# Editing a minibinder against an archaeal RCK domain protein

The target is the RCK C-terminal domain-containing protein from Candidatus Bathyarchaeota archaeon.

Target sequence: MNNREFKMEELLKEIKENFVELIEKAELSIDLAYSAIIFNNVEIGEDVLEVFESVNELYWKLQKHILLLAKHLVKPEKLAPALVAIHNLREISKSSLLLSDLVLRGLPMHEVLSSIFTSSNETFVKVQVTSTSKLVGKTIKECKIQDNTGMRIICIKRGQAWIYGPTGDTKIEAGDILFAKGPIEGEEALKQLV

Starting binder sequence: NKLLRKFILFIIFYIFIYADEEEYTPEEIEEFEEIYDEVWAMFQEAMKNPPTPEEEAERLKYLDELEERLEKIIEENEKRRKK

Computed backbone of the complex, before any changes:
Amino acid sequence: MNNREFKMEELLKEIKENFVELIEKAELSIDLAYSAIIFNNVEIGEDVLEVFESVNELYWKLQKHILLLAKHLVKPEKLAPALVAIHNLREISKSSLLLSDLVLRGLPMHEVLSSIFTSSNETFVKVQVTSTSKLVGKTIKECKIQDNTGMRIICIKRGQAWIYGPTGDTKIEAGDILFAKGPIEGEEALKQLV
Amino acid sequence: NKLLRKFILFIIFYIFIYADEEEYTPEEIEEFEEIYDEVWAMFQEAMKNPPTPEEEAERLKYLDELEERLEKIIEENEKRRKK
């Protein structure tokens, strides 16, 4: 195995991993923007901006790597659909940011639009796990969060990292920021657990 | 968003196979490009006309069938390389 073969394998691996992460963050952008708008929550709107900044970095990294791969292909134009796909994913995240910006600027939504979005009895909650929390060191399943609160954890922010689609086996750590969706009465219950 | 994840999976498959295009027969490449073109057309249609839940399930099942065909091509290529 020579250095040229190693470089190609690493490039393809980087492309795959960053593509997957870009999809996850674009989807997260949609979820957070929708929640910011529906619940008129400026703090969640600020999280959308942070996610978009990461999406933008992934987009430029992927574009660079795809162009490097094209340099080694007989028919580089075959990579055009990949470039279209990463562009569309970035635009999805950018559109999500623009919609949530209405919340950040304090622009009022029309009463009709607000009533359409808030007709359900659901809420979106962002809450930080304290160092003294009884949740620290337990899995989501062990904490029985959904059973005790009705809230479902959508993602966890751990430092600068985002844990997408956590499972029942995902352990909760001190300092984690939990993003959850569920019934309005579950918000206070979840806040008291952390 | 299972459809979106499937479409991106096919794009990733396409990138990996095309990077190694010379190791596949012309017939394999042709079937490959047919699969890819069909998947891409489905993605573009879904962007213009979002599917109902029933349409989404049918498309996901069909995409699973196309994925199986693609994996078979890859497996046969791997067998040839080991001989």

Every structure and binding outcome here comes from computation, not measurement.

## Round 1: Y to R at position 36

The starting binder has no reliable placement on the target, so Y36, in its second helix, has no assignable contacts. Is arginine here an upgrade?

Result: No, a predicted downgrade. The placement remains uncertain, so contacts cannot explain the loss.

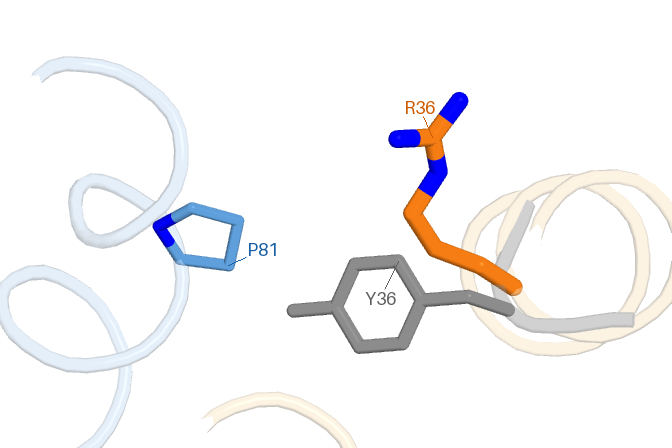
Y to R at position 36 near target P81, with the old side chain gray, the new one orange and target residues blue. These views use one predicted model apiece and draw its polar contacts as dashes; the description keeps to bonds found in a majority of the models.

## Round 2: Y to W at position 18

Binder Y18, in the first helix, also lacks a known partner. Is the tryptophan variant a stronger or weaker binder than the starting design, our incumbent?

Result: Neither, it is predicted to be about on par. The larger ring settles no pose and is not kept.

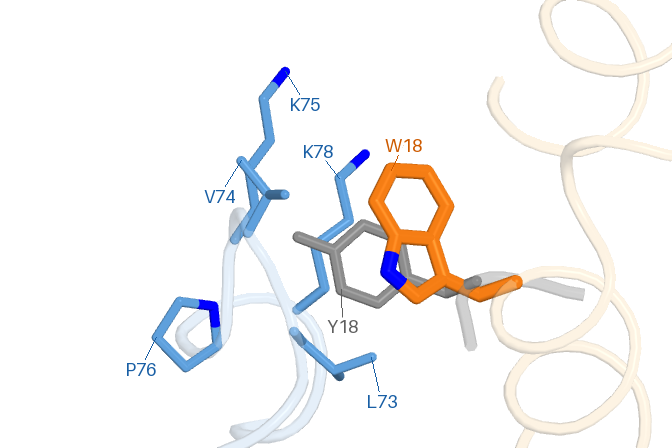
Y to W at position 18, with target L73, V74 and K78.

## Round 3: E to P at position 23

Binder E23 lies in a loop, its contacts unknown. How would binding shift with a rigid proline there?

Result: It would probably not shift. The model still cannot place the binder, and the incumbent stays.

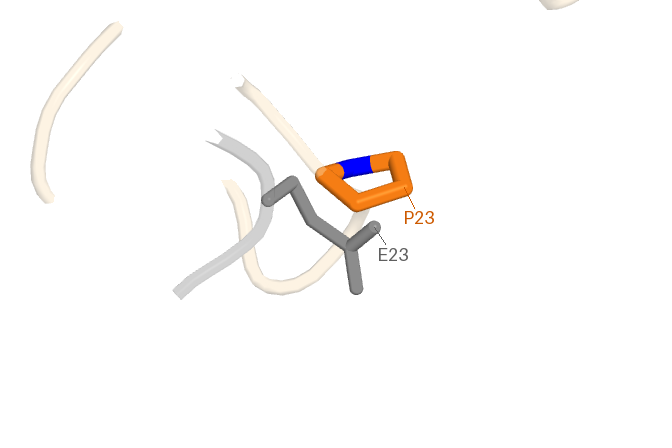
E to P at position 23, with no target residue near enough to draw.

## Round 4: I to N at position 8

Binder I8 sits in the first helix, again without defined contacts. Does polar asparagine weaken or strengthen binding?

Result: It strengthens predicted binding and is kept. A credible pose emerges, with N8 against target I23 and L89. Both are hydrophobic and no hydrogen bond appears, so the benefit may come from shape.

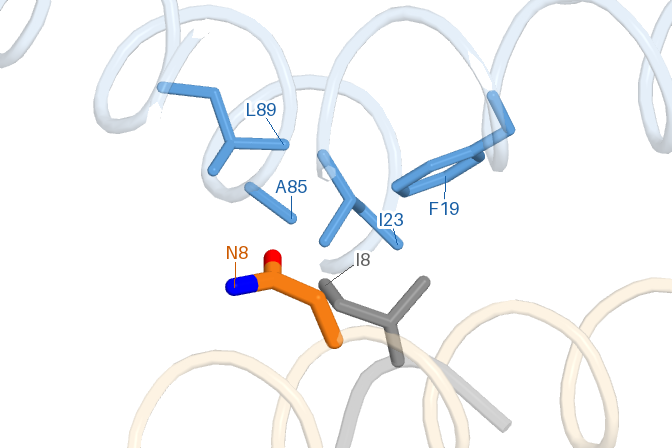
I to N at position 8, with target F19, I23, A85 and L89.

## Round 5: N to M at position 1

N1, at the binder's tip, only grazes target E27 and I30. True or false: methionine would cost the binder some binding.

Result: False; it gains predicted binding, and the edit carries forward. M1 rests more fully on E27 and I30, plausibly because a long nonpolar chain covers them better.

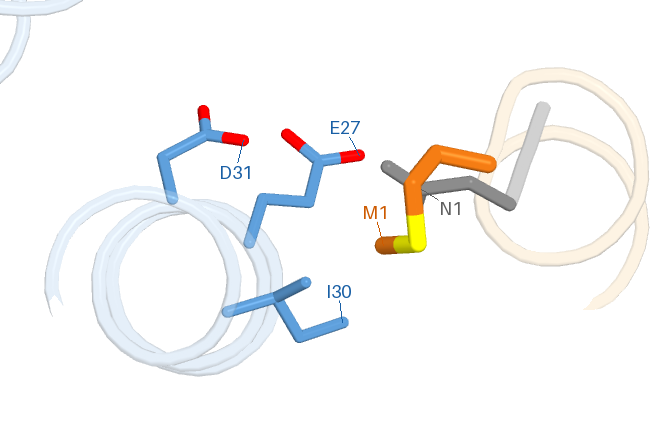
N to M at position 1, with target E27, I30 and D31.

## Round 6: I to L at position 15, Y to I at position 18, Y to A at position 36

In the binder's first helix, I15 meets target F19 and A82, and Y18 meets target K78. Binder Y36 leans on target P81. Are leucine, isoleucine and alanine, respectively, an upgrade?

Result: No, a computed downgrade. Binder L15 keeps the same partners, I18 touches target K78 and L79, and A36 lets go of P81. No single edit can be blamed.

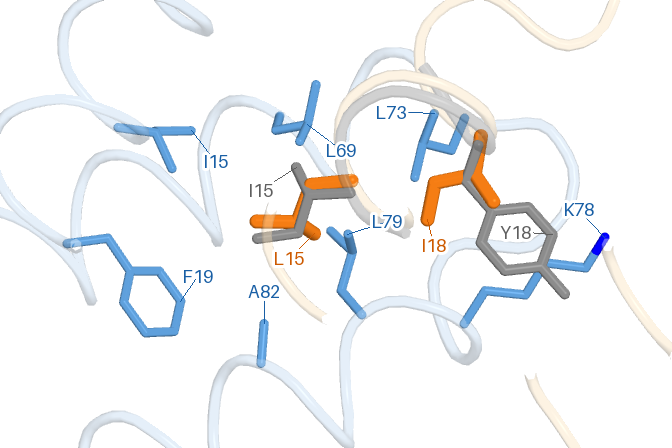
I to L at position 15 and Y to I at position 18, with target F19, K78, L79 and A82.

## Round 7: Y to L at position 36

The incumbent's Y36 still rests on target P81. Is the leucine variant stronger or weaker?

Result: Neither, the prediction is about level, so tyrosine stays. L36 has no lasting contact, while binder L4 settles against target I92. The contact with P81 may be dispensable, or the new packing may offset its loss.

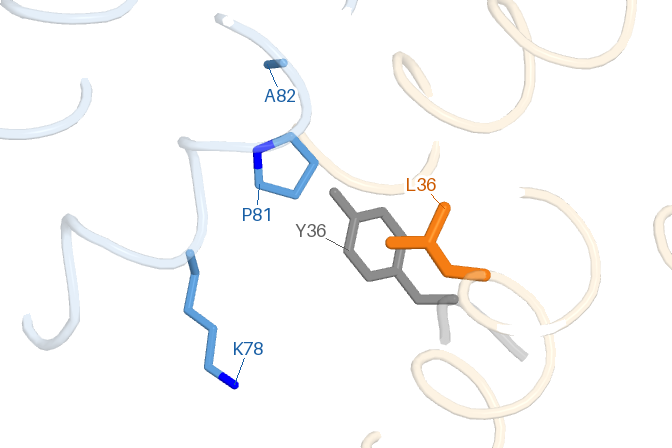
Y to L at position 36, with target K78, P81 and A82.

## Round 8: L to M at position 4

In the incumbent's first helix, L4 just brushes target I92. How would binding shift with a more flexible methionine?

Result: It is expected to strengthen, giving a new incumbent. Yet M4 makes no consistent target contact, leaving the gain unexplained.

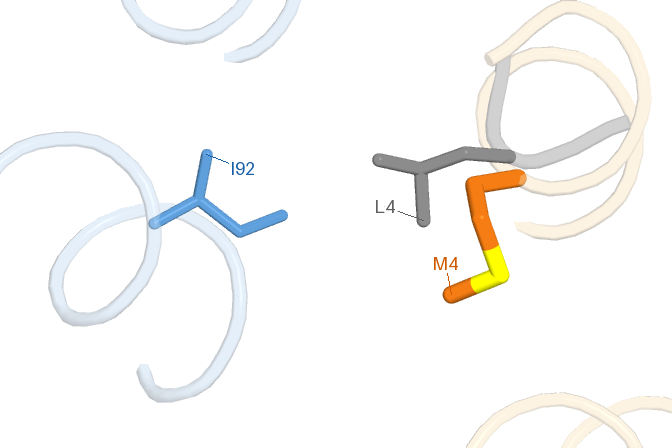
L to M at position 4, with target I92.

## Round 9: E to D at position 23

The binder's loop residue E23 has no regular target partner. Does shortening it to aspartate weaken or strengthen binding?

Result: It weakens modelled binding. D23 also stays off the target. Binder Y14 gains packing on target K78 and P81 and a hydrogen bond to the K78 backbone, while binder W40 loses target P81 and V84. The effect seems indirect, perhaps through loop geometry.

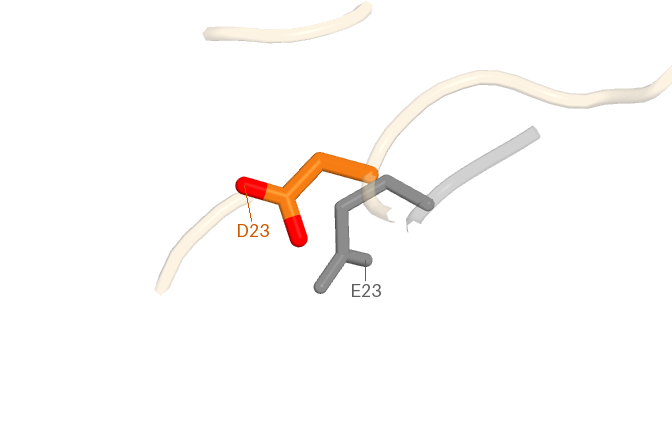
E to D at position 23, with no target residue in drawing range.

## Round 10: N to I at position 8

Binder N8 now nestles among target F19, I23 and L89. True or false: restoring isoleucine would cost some binding.

Result: True, predicted binding is lost. I8 keeps F19 and L89 but not I23. Binder I15 leaves target F19 and A82, although binder Y14 and Y18 pick up target K78 and L73, respectively. Branching near the backbone may seat the helix differently.

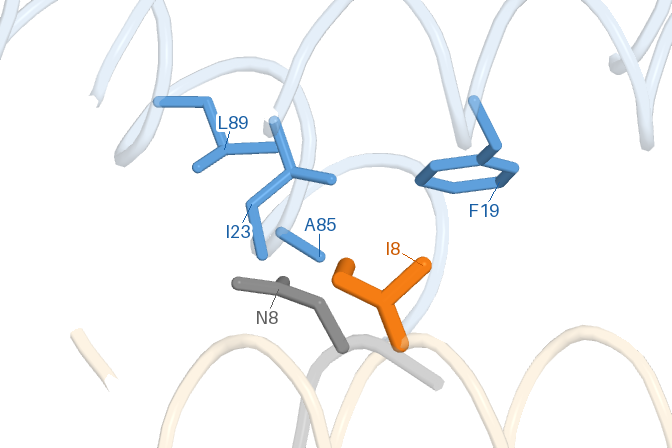
N to I at position 8, with target F19, I23, A85 and L89.

## Round 11: I to V at position 15

Binder I15 lies against target F19 and A82. Is the smaller valine an upgrade?

Result: No, the model gives a downgrade. V15 touches target L79 instead, and binder W40 loses target P81 and V84. Valine is probably too short to fill this hydrophobic patch.

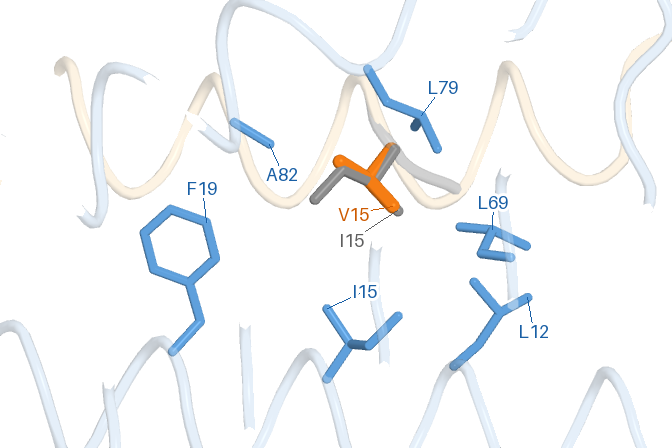
I to V at position 15, with target F19, L79 and A82.

## Round 12: D to Y at position 20, Y to R at position 36, W to F at position 40

D20, in the binder's first helix, has no stable contact. In its second helix, Y36 hydrogen bonds to the target K78 backbone and touches P81, while W40 covers target P81 and V84. Is the variant with Y20, R36 and F40 stronger or weaker?

Result: Stronger by prediction, and all three edits carry forward. Y20 reaches target M8 and L12, R36 disengages, and F40 only skims P81. Binder L9 gains target I23, binder Y14 takes over the backbone bond and P81, and binder M1 loses target I30. The new aromatic packing may help, but no edit is isolated. R36, unfavorable alone in round 1, is at least tolerated here.

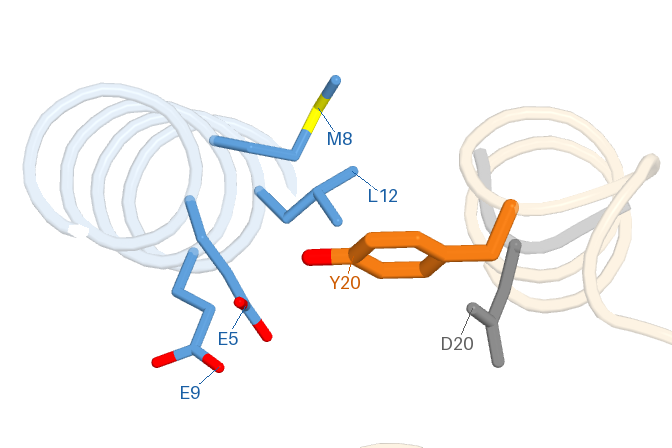
D to Y at position 20, with target E5, M8, E9 and L12.

## Round 13: M to N at position 1, N to I at position 8, R to N at position 81

Binder M1 lightly touches target E27 and I30, and binder N8 meets target I23 and L89. R81, in the binder's third helix, forms salt bridges with target E5 and E9. How would binding shift with N1, I8 and N81?

Result: It would likely weaken sharply, and the model no longer finds a dependable pose. Undoing two earlier gains while removing a complementary charge may compound the damage, though the shares cannot be separated.

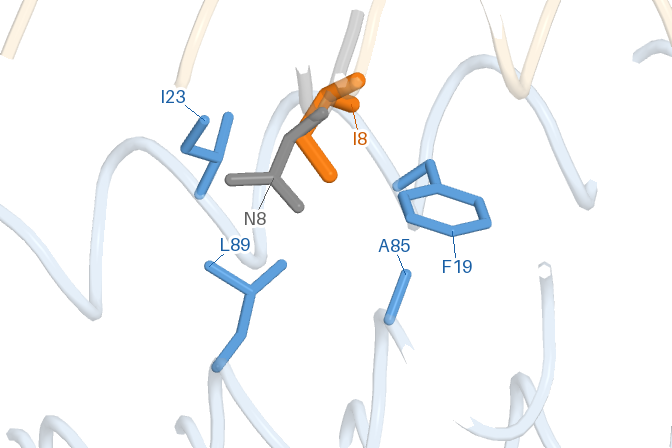
N to I at position 8, shown with target F19, I23, A85 and L89.

## Round 14: F to H at position 43

F43, in the binder's second helix, makes no sustained target contact. Does the more polar histidine weaken or strengthen binding?

Result: It strengthens computed binding and joins the incumbent. H43 has no partner either. Binder I11 loses target A85, and binder Y14 loses target P81 and its bond to the K78 backbone. These contacts do not account for the gain.

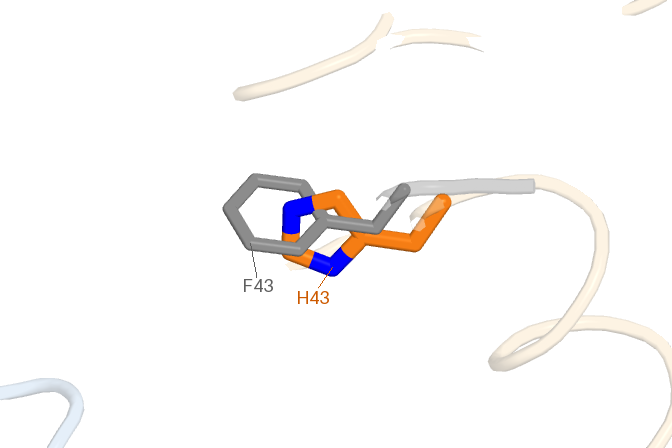
F to H at position 43, with no target residue close enough to show.

## Round 15: E to D at position 33

Binder E33, also in the second helix, has no steady hold on the target. True or false: aspartate would cost some binding.

Result: True, and the predicted loss is large. D33 finds no partner, binder R36 comes near the like-charged target K78, and binder I15 parts from the target's own I15. Aspartate suits helices less well than glutamate and may disturb the binder's shape.

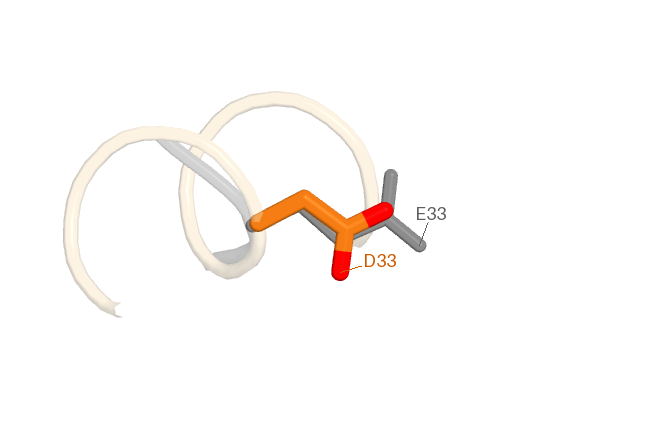
E to D at position 33, with no target residue near enough to appear.

## Round 16: F to I at position 7

F7, in the binder's first helix, has no persistent target contact. Is isoleucine an upgrade?

Result: No, a steep predicted downgrade. I7 likewise stays off the target, but its neighbor N8 loses target L89. The ring may support the fold that positions this helix.

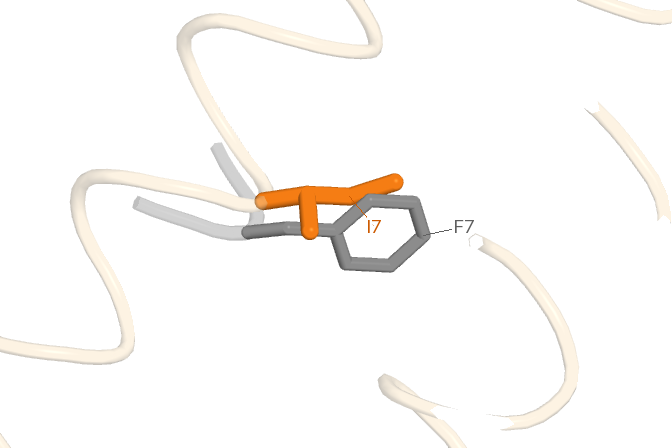
F to I at position 7, with no target residue within drawing distance.

## The resulting design

The best design is the incumbent from round 14, carrying M1, M4, N8, Y20, R36, F40 and H43. It has a confidently modelled interface and is predicted to bind far better than the start.

Final binder sequence: MKLMRKFNLFIIFYIFIYAYEEEYTPEEIEEFEEIRDEVFAMHQEAMKNPPTPEEEAERLKYLDELEERLEKIIEENEKRRKK

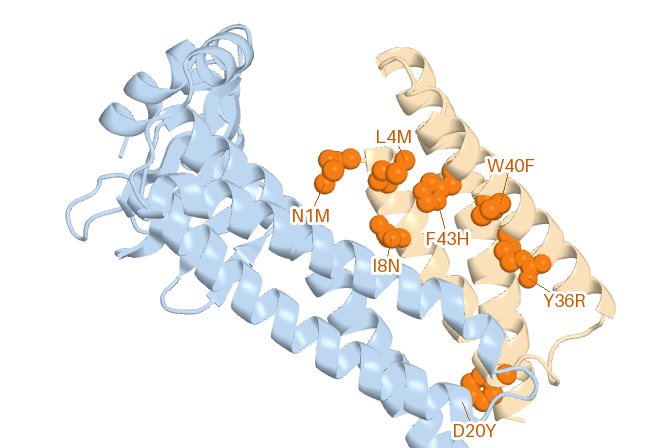
The final complex, with the target pale blue, the binder pale orange and side chains that differ from the start as orange spheres.

## What does this target want from a binder?

The predictions favor a first helix laid along a largely hydrophobic target surface. Binder I11 and I15 cover target F19 and A82, binder I12 meets target K16 and F19, and binder F16 meets target L12 and K16. Position 15 does better with isoleucine than valine. Position 8 prefers asparagine to isoleucine against target I23 and L89, with binder L9 also on I23. Binder A19 and aromatic Y20 extend the packing to target M8 and L12.

Complementary charges border this surface: binder R5 pairs with target E27, binder R81 with target E9, and binder E21 with target K78, which binder Y18 also touches. None of these charges is tested alone.

The predictions also favor methionine at binder positions 1 and 4 and histidine at 43, although none holds a steady contact in the final model. They argue against aspartate at 23 or 33 and isoleucine at 7, so even positions that do not touch the target need care.